A minibinder for a TY-Chap central domain protein

The surface this binder covers has three parts: a helix with exposed hydrophobic side chains, a loop carrying a tryptophan and a proline, and a charged turn between two strands. It belongs to a TY-Chap central domain-containing protein from a Flavobacteriales bacterium. All structures here are modelled, and every verdict on binding is a prediction from those models rather than a measurement.

Target: MKLLLGLILALTVANTGFAQDKKTSKEKAALQKMYTDFLAEEGYKPEIDSDGDVQFKSEGKTYFINVVEDDPTYFRVVLANIWPIESEEERAQCLVAVDYSNAKAKVTKSYLVKDNIWVGIELFLPKAEDFDDVFRRSMSALSNGVTHFVTKMRELQGKD

Starting binder, 86 residues: MKSISEMSDEELREAAREIIRIIDALHLDPDAEFFLIRMAAEKADAALKAGDPKKIRKARRLLSNLLNNQFGKDFGREKFGKYFDD

A model of the two together, with the target as the first chain:
């Protein structure tokens, strides 16, 4: 009796988990296609990275769009690794410069990730496909956030 | 003409120093893109002086990517064209 009941419960849990995994995989593929189709139409060369996110290059910089299949109206685009941090003095300068950029830029946030600087935009959209209405302006905003950060770094390093 | 991606470590260090000299001589560093290029060149020079392979790879990749953005601009092509990939 107990062995049979335990086996039935385990099978039920396994079937439910399998169905959820299959649905999540389909939703992930749909989001990836939506982002890559748009980026290709705009003239980029998008690729799916090892995390399942959509990676592309623009003007010598690498960007990714986060693919979050269980939160498809969450739109996140990131410009990664713009400034390698190689000393504690540089880290302290970067902390000041990210604060400056976050105070100046409209919709971007800049932050430390390990030993580097990332600039990102995160939005909640009415519908997942609405990202295409904000993409071009998001790219301009990311560029502006980088400019604020770099301008402050130049000042802090005594080159103004 | 040899791109940043194709250079030996010795050639990369000399290129990084020349890039810094050009940016400084022409006072290009107030522009954020040229300041990023200058930063990447400084890190490449420092990494090569220290012999740090991981930092060399990071700085080479960053410098190459930033310089290639200048390829379609007349000024960038004139001053840095010999360092572009393809």
């Amino acid at each position: 009796m107990k062995l049979l009941l335990g086996l039935i419960l385990a099978l039920t849990v396994a079937n439910t988990g399998f169905a959820q995994d299959k649905k999540t995989s389909k939703e992930k593929a749909a989001l990836q296609k939506m982002y890559t189709d748009f980026l290709a139409e705009e003239g980029y060369k998008p690729e799916i990275d090892s995390d399942g996110d959509v990676q592309f290059k623009s003007e010598g910089k690498t960007y990714f769009i986060n693919v979050v299949e269980d939160d498809p109206t969450y739109f996140r685009v990131v410009l990664a690794n713009i400034w390698p941090i190689e000393s504690e003095e540089e880290r302290a300068q970067c902390l000041v410069a990210v604060d400056y950029s976050n105070a100046k830029a409209k919709v971007t946030k800049s932050y430390l990730v390990k030993d580097n600087i990332w600039v990102g935009i995160e939005l909640f959209l009415p519908k997942a496909e609405d990202f295409d209405d904000v993409f071009r302006r998001s790219m301009s905003a990311l560029s502006n956030g980088v400019t604020h950060f770099v301008t402050k770094m130049r000042e802090l390093q005594g080159k103004d | 003409m040899k791109s940043i991606s194709e250079m030996s470590d010795e050639e990369l260090r000399e290129a990084a120093r020349e890039i810094i000299r050009i940016i400084d001589a022409l006072h290009l560093d107030p522009d954020a893109e040229f300041f990023l290029i200058r930063m990447a060149a400084e890190k490449a020079d420092a990494a090569l002086k220290a012999g740090d392979p991981k930092k060399i790879r990071k700085a080479r990749r960053l410098l190459s990517n930033l310089l290639n953005n200048q390829f379609g601009k007349d000024f960038g092509r004139e001053k840095f064209g010999k360092y572009f990939d393809d």

Each step changes the template, meaning the best design so far, and is judged against it.

Step 1. Q: M39E with E42A would impair recognition of the target. True? A: True, predicted recognition falls sharply. In the binder's second helix, Met39 rests against the target's Trp83 and Pro84, while Glu42 only grazes the target's Lys159. The variant has no reliable pose. A charge may suit that hydrophobic loop poorly, though either change could be responsible.

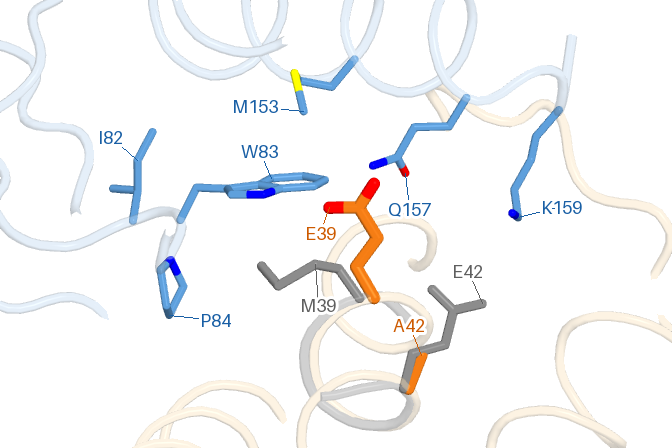
M39E and E42A overlaid on the template's pose near the target's Trp83, Pro84 and Lys159, with old side chains gray, new ones orange and target residues blue. Here and below, any dashes link polar atoms that lie close in one sampled model; the text goes by what most predictions agree on, which may be fewer bonds.

Step 2. Q: Is M39R with N69S a gain, a loss or neutral for binding? A: A large predicted loss. The template's Asn69, in a loop, touches the target's Glu59, and arginine brings a positive charge to the methionine's site. The model cannot place this variant with confidence, so no new contacts can be read.

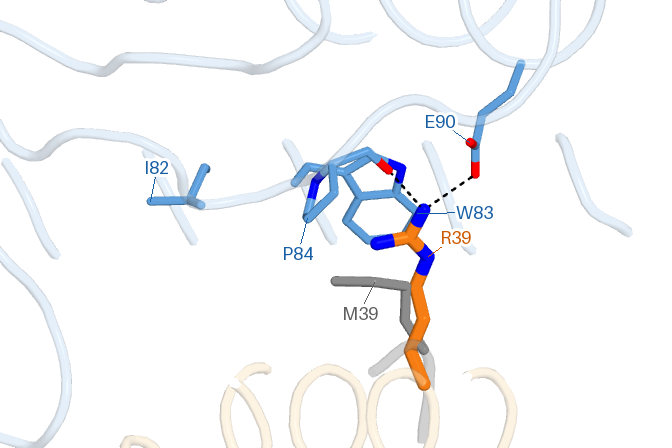
M39R with the target's Ile82, Trp83, Pro84 and Glu90.

Step 3. Q: Does N69S alone make the binder stick better? A: Yes, predicted binding improves, and this becomes the template. Serine touches the target's Glu59 just as asparagine does, so the contacts don't explain the gain. The result does point to M39R as the problem in step 2.

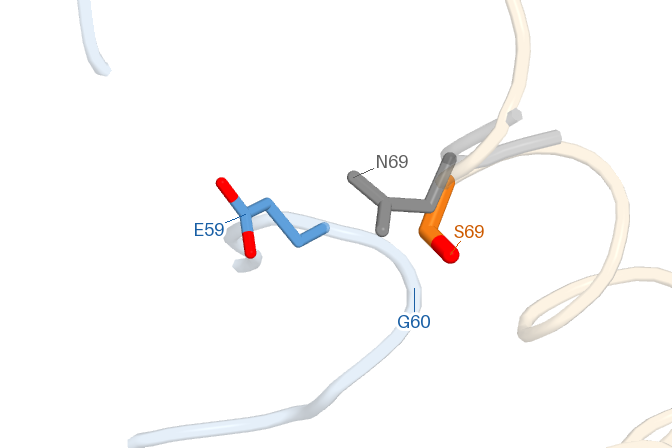
N69S with the target's Glu59 and Gly60.

Step 4. Q: Is S69M likely to make the binder stickier? A: No, it is predicted to be far less sticky. Methionine still reaches the target's Glu59, but the binder's Asn65 loses contact with the target's Gly60. A long, greasy side chain may fit poorly beside this polar turn.

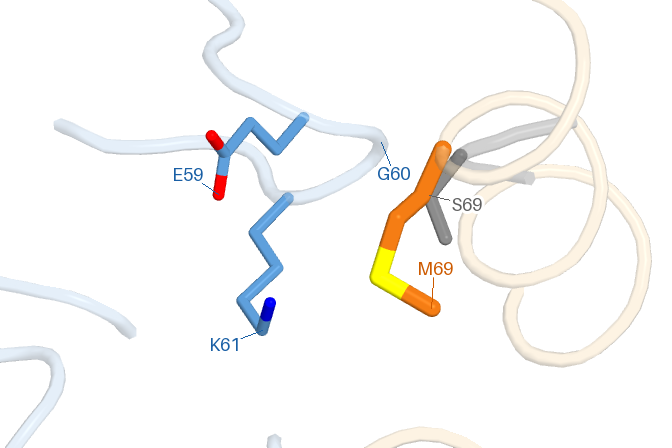
S69M with the target's Glu59, Gly60 and Lys61.

Step 5. Q: E33Q with S69N would impair recognition. True? A: True, modelled recognition declines. In the second helix, the binder's Glu33 forms a salt bridge with the target's Lys61. Neutral glutamine instead hydrogen-bonds to that lysine and the target's Glu59 backbone, while the restored asparagine touches Glu59 and Gly60. Losing the charge pair may matter, but this variant also undoes step 3.

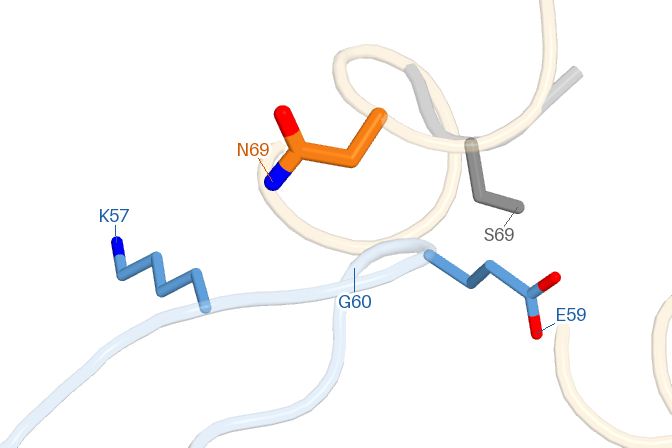
S69N with the target's Lys57, Glu59 and Gly60.

Step 6. Q: Gain, loss or neutral for R38T with K58R? A: A predicted gain, and both changes enter the template. The binder's Arg38, in the second helix, sits near the target's like-charged Lys159, whereas threonine makes no lasting contact. In the third helix, Lys58 has no stable partner, but arginine lies against the target's Pro84 and Glu86 and forms a salt bridge with the latter. Less repulsion and a new charge pair could both help, and their shares are unknown.

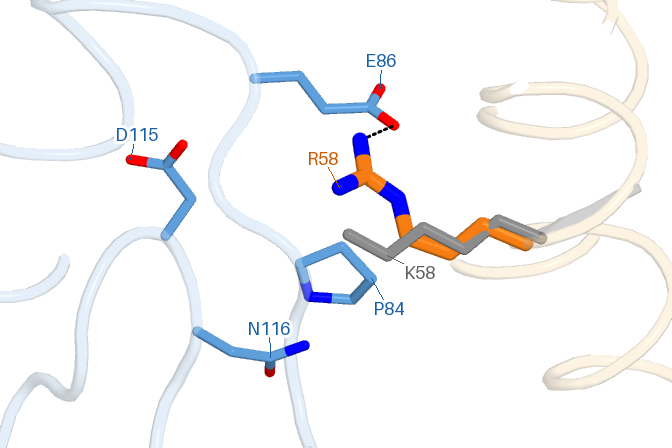
K58R with the target's Pro84, Glu86, Asp115 and Asn116.

Step 7. Q: I'd value your view: does A32S improve binding? A: No, computed binding gets worse. The binder's Ala32, in the second helix, nestles against the target's Thr147 and Val150, and serine shifts to Val146 and Thr147. The binder's Asp29 and Pro30 let go of the target's Arg154, which pairs with the binder's Glu42 instead. Even a hydroxyl seems enough to unsettle this close fit.

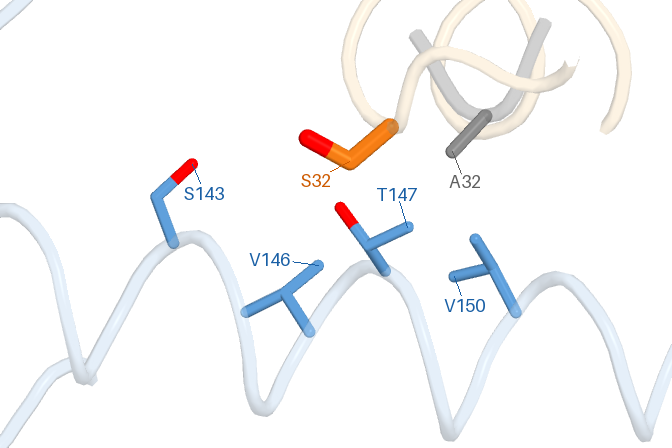
A32S with the target's Val146, Thr147 and Val150.

Step 8. Q: Are E33Q and F35Y together likely to make the binder stickier? A: No, the prediction is less sticky. Phe35, in the binder's second helix, contacts the target's Trp83, Val150, Arg154 and Lys159, but tyrosine keeps only Val150 and Arg154. Glutamine again trades a salt bridge for hydrogen bonds, and the binder's Asp29 and Pro30 release Arg154. Neither change can be blamed alone.

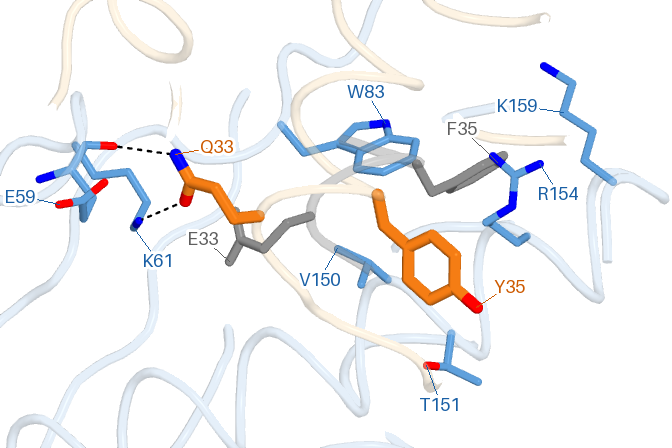
F35Y and E33Q with the target's Glu59, Lys61, Trp83, Val150 and Arg154.

Step 9. Q: F35K would impair recognition. True? A: True, and the predicted drop is large. Lysine touches the target's Val150, Thr151 and Arg154 but loses Trp83 and Lys159, and Arg154 again leaves the binder's Asp29 and Pro30 for Glu42. A flexible, positive chain probably cannot replace a flat ring among hydrophobic and positive neighbours.

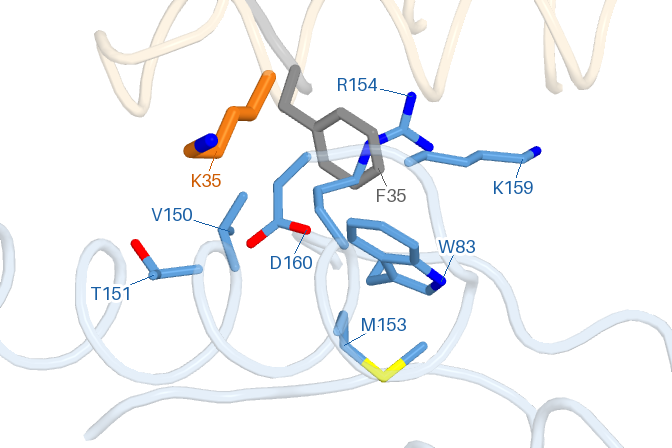
F35K with the target's Trp83, Val150, Thr151, Arg154 and Lys159.

Step 10. Q: How would you label M39K: gain, loss or neutral? A: A heavy loss in the model, with no trustworthy pose. Lysine is about as long as methionine, but ends in a charge. Together with steps 1 and 2, this suggests that the target's Trp83 and Pro84 want a nonpolar partner.

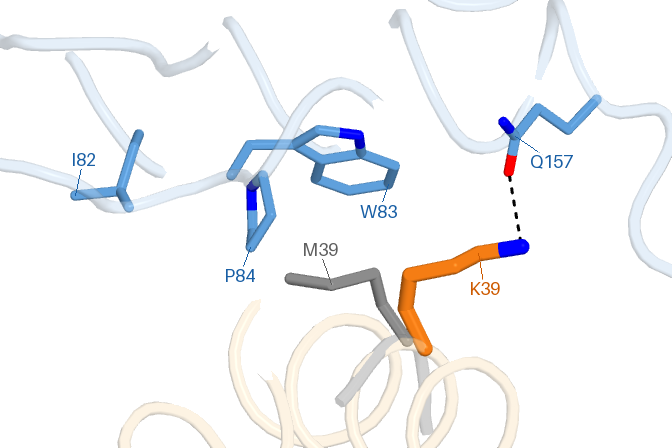
M39K with the target's Ile82, Trp83, Pro84 and Gln157.

Step 11. Q: Do R58E and N65Y together help the binder stick? A: No, predicted binding is much worse. Glutamate at 58 keeps the target's Pro84 and hydrogen-bonds to its Asn116, but gives up the Glu86 salt bridge. The template's Asn65, in the third helix, only brushes the target's Lys57 and Gly60, whereas tyrosine contacts Lys61 and Thr62, bonding to the latter's backbone. The binder's Gln70 also loses its backbone hydrogen bond to the target's Glu59. The new contacts apparently fail to repay these losses.

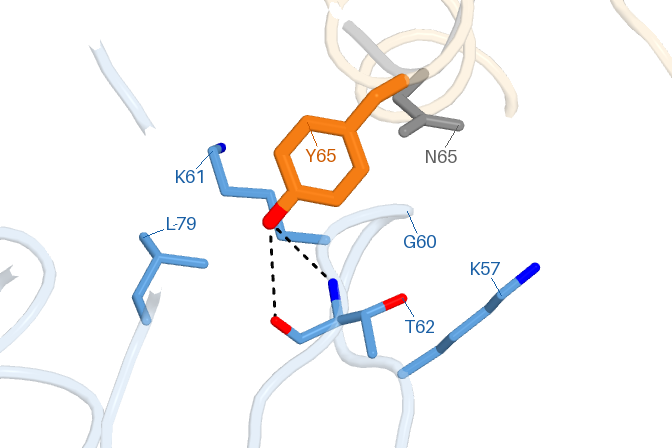
N65Y with the target's Lys57, Gly60, Lys61 and Thr62.

Step 12. Q: Would A32D make the binder stickier? A: No, it is expected to be far less sticky. Aspartate keeps the target's Val150, loses Thr147 and forms a salt bridge with Arg154. Meanwhile the binder's Asp29 loses its bonds to Arg154, and its Glu33 parts from the target's Lys61. As with serine, a larger, polar group seems to disturb the surrounding interface.

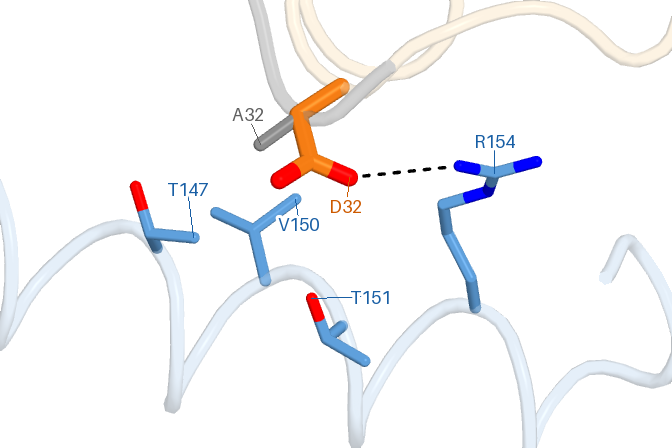
A32D with the target's Thr147, Val150 and Arg154.

Step 13. Q: N65T with L66I would impair recognition. True? A: True, predicted recognition suffers badly, and the pose is uncertain. Both template residues only skim the target near Gly60, so their contacts explain little. Threonine and isoleucine branch close to the backbone, which might strain the binder's third helix.

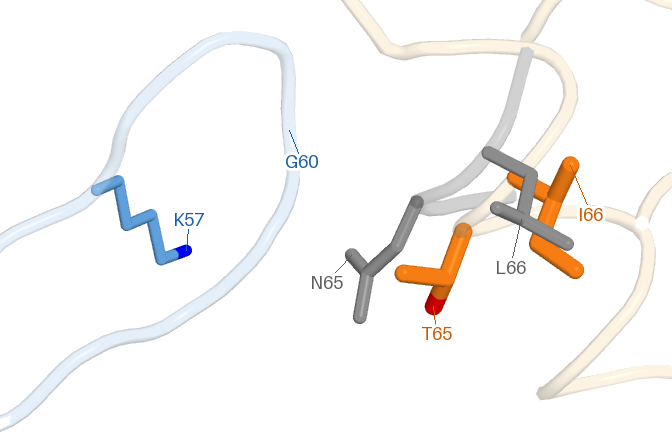
N65T and L66I with the target's Lys57 and Gly60.

Step 14. Q: Is N65E a gain, a loss or neutral? A: A predicted loss. Glutamate settles against the target's Gly60, which asparagine only brushes, but forms no salt bridge with nearby Lys57. The binder's Arg58 also stops packing against the target's Glu86. These small shifts offer no clear explanation.

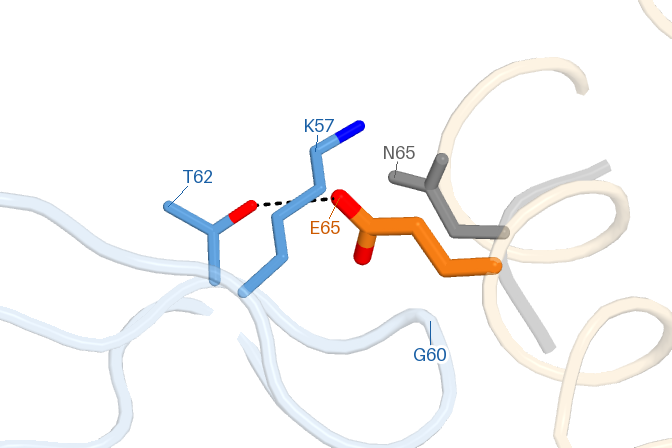
N65E with the target's Lys57, Gly60 and Thr62.

Step 15. Q: In your view, does A32S with K43I improve binding? A: No, modelled binding is far worse, without a dependable pose. Lys43, in the binder's second helix, hydrogen-bonds to the target's Pro84 backbone and forms salt bridges with Glu86 and Glu90. Isoleucine can do neither. A32S alone costs less, so losing the lysine probably adds to the damage.

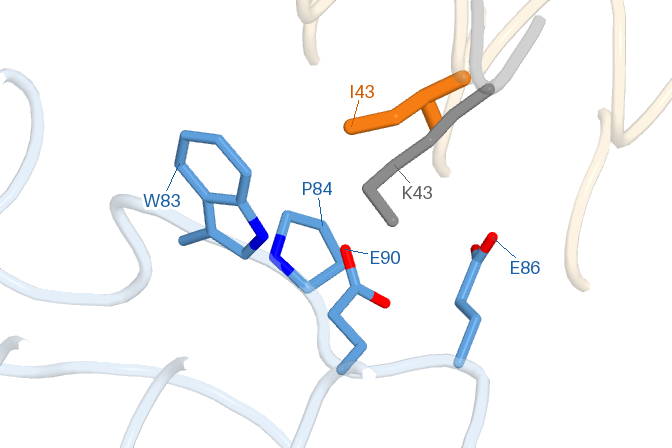
K43I overlaid on the template's pose, with the target's Pro84, Glu86 and Glu90.

Step 16. Q: Is D29T with N65W likely to be stickier? A: No, it is predicted to be much less sticky, and its placement is unresolved. The binder's loop residue Asp29 holds the target's Arg154 through a salt bridge and a backbone hydrogen bond. Threonine removes the charge, while tryptophan adds bulk beside the target's turn. Either could be costly.

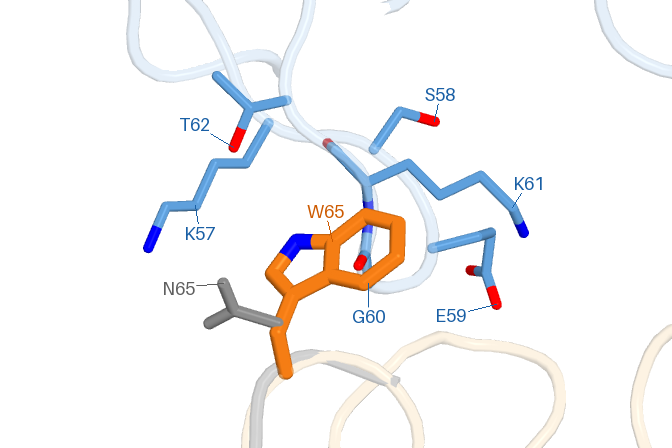
N65W overlaid on the template's pose, with the target's Lys57, Glu59, Gly60 and Lys61.

Step 17. Q: F35K with S69N would impair recognition. True? A: True, computed recognition drops steeply. Lysine finds a salt bridge with the target's Asp160 but again loses Trp83, and the binder's Asp29 leaves the target's Arg154 and sits near like-charged Asp160. Asparagine at 69 touches the target's Gly60 instead of Glu59. The added salt bridge does not appear to make up for the ring.

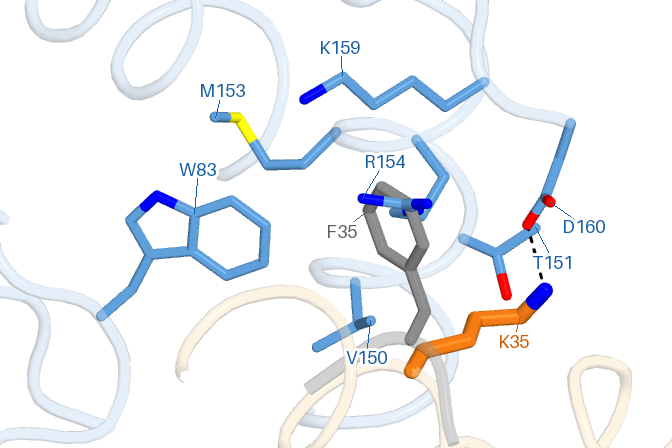
F35K with the target's Trp83, Val150, Arg154 and Asp160.

Step 18. Q: Gain, loss or neutral for E33Y with F35R? A: A large predicted loss, with no convincing pose. Tyrosine removes the charge that pairs with the target's Lys61, and arginine brings a positive charge near its Arg154 and Lys159. Both are plausible causes.

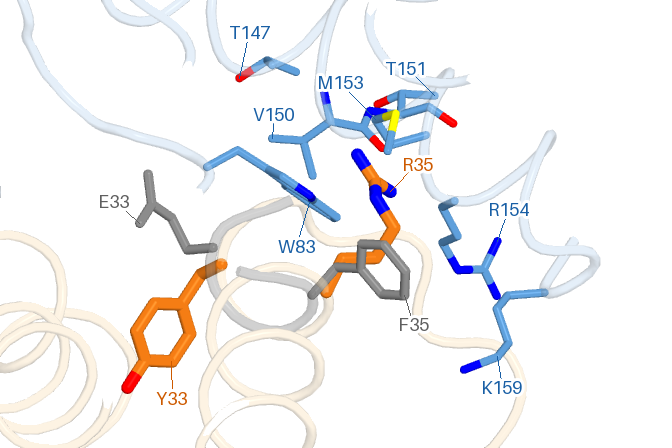
F35R and E33Y overlaid on the template's pose, with the target's Trp83, Val150, Arg154 and Lys159.

The best design is the template from step 6, carrying R38T, K58R and N69S. Its modelled interface is confident, and it is predicted to bind far better than the start.

Final binder: MKSISEMSDEELREAAREIIRIIDALHLDPDAEFFLITMAAEKADAALKAGDPKKIRRARRLLSNLLNSQFGKDFGREKFGKYFDD

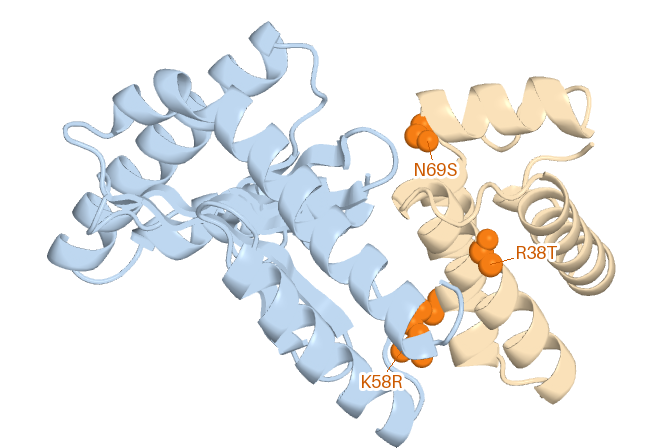
The final complex, with the target pale blue, the binder pale orange and side chains that differ from the start as orange spheres.

For this target, the predictions favor a nonpolar centre on the binder's second helix: small Ala32 against the target's Thr147 and Val150, aromatic Phe35 against Trp83 and Val150, and Met39 against Trp83 and Pro84. The binder's Leu36 and Leu62 extend this patch but are untested.

Around it, they favor complementary charges, with the binder's Asp29 facing the target's Arg154, Glu33 facing Lys61, and Lys43 and Arg58 facing the acidic patch at Glu86. That evidence comes from paired changes, so it is less certain. Beside the target's turn, the models prefer a small serine at binder position 69 and the original asparagine at 65. They disfavor polar groups at 32, charges at 35 or 39, and a long hydrophobic chain at 69.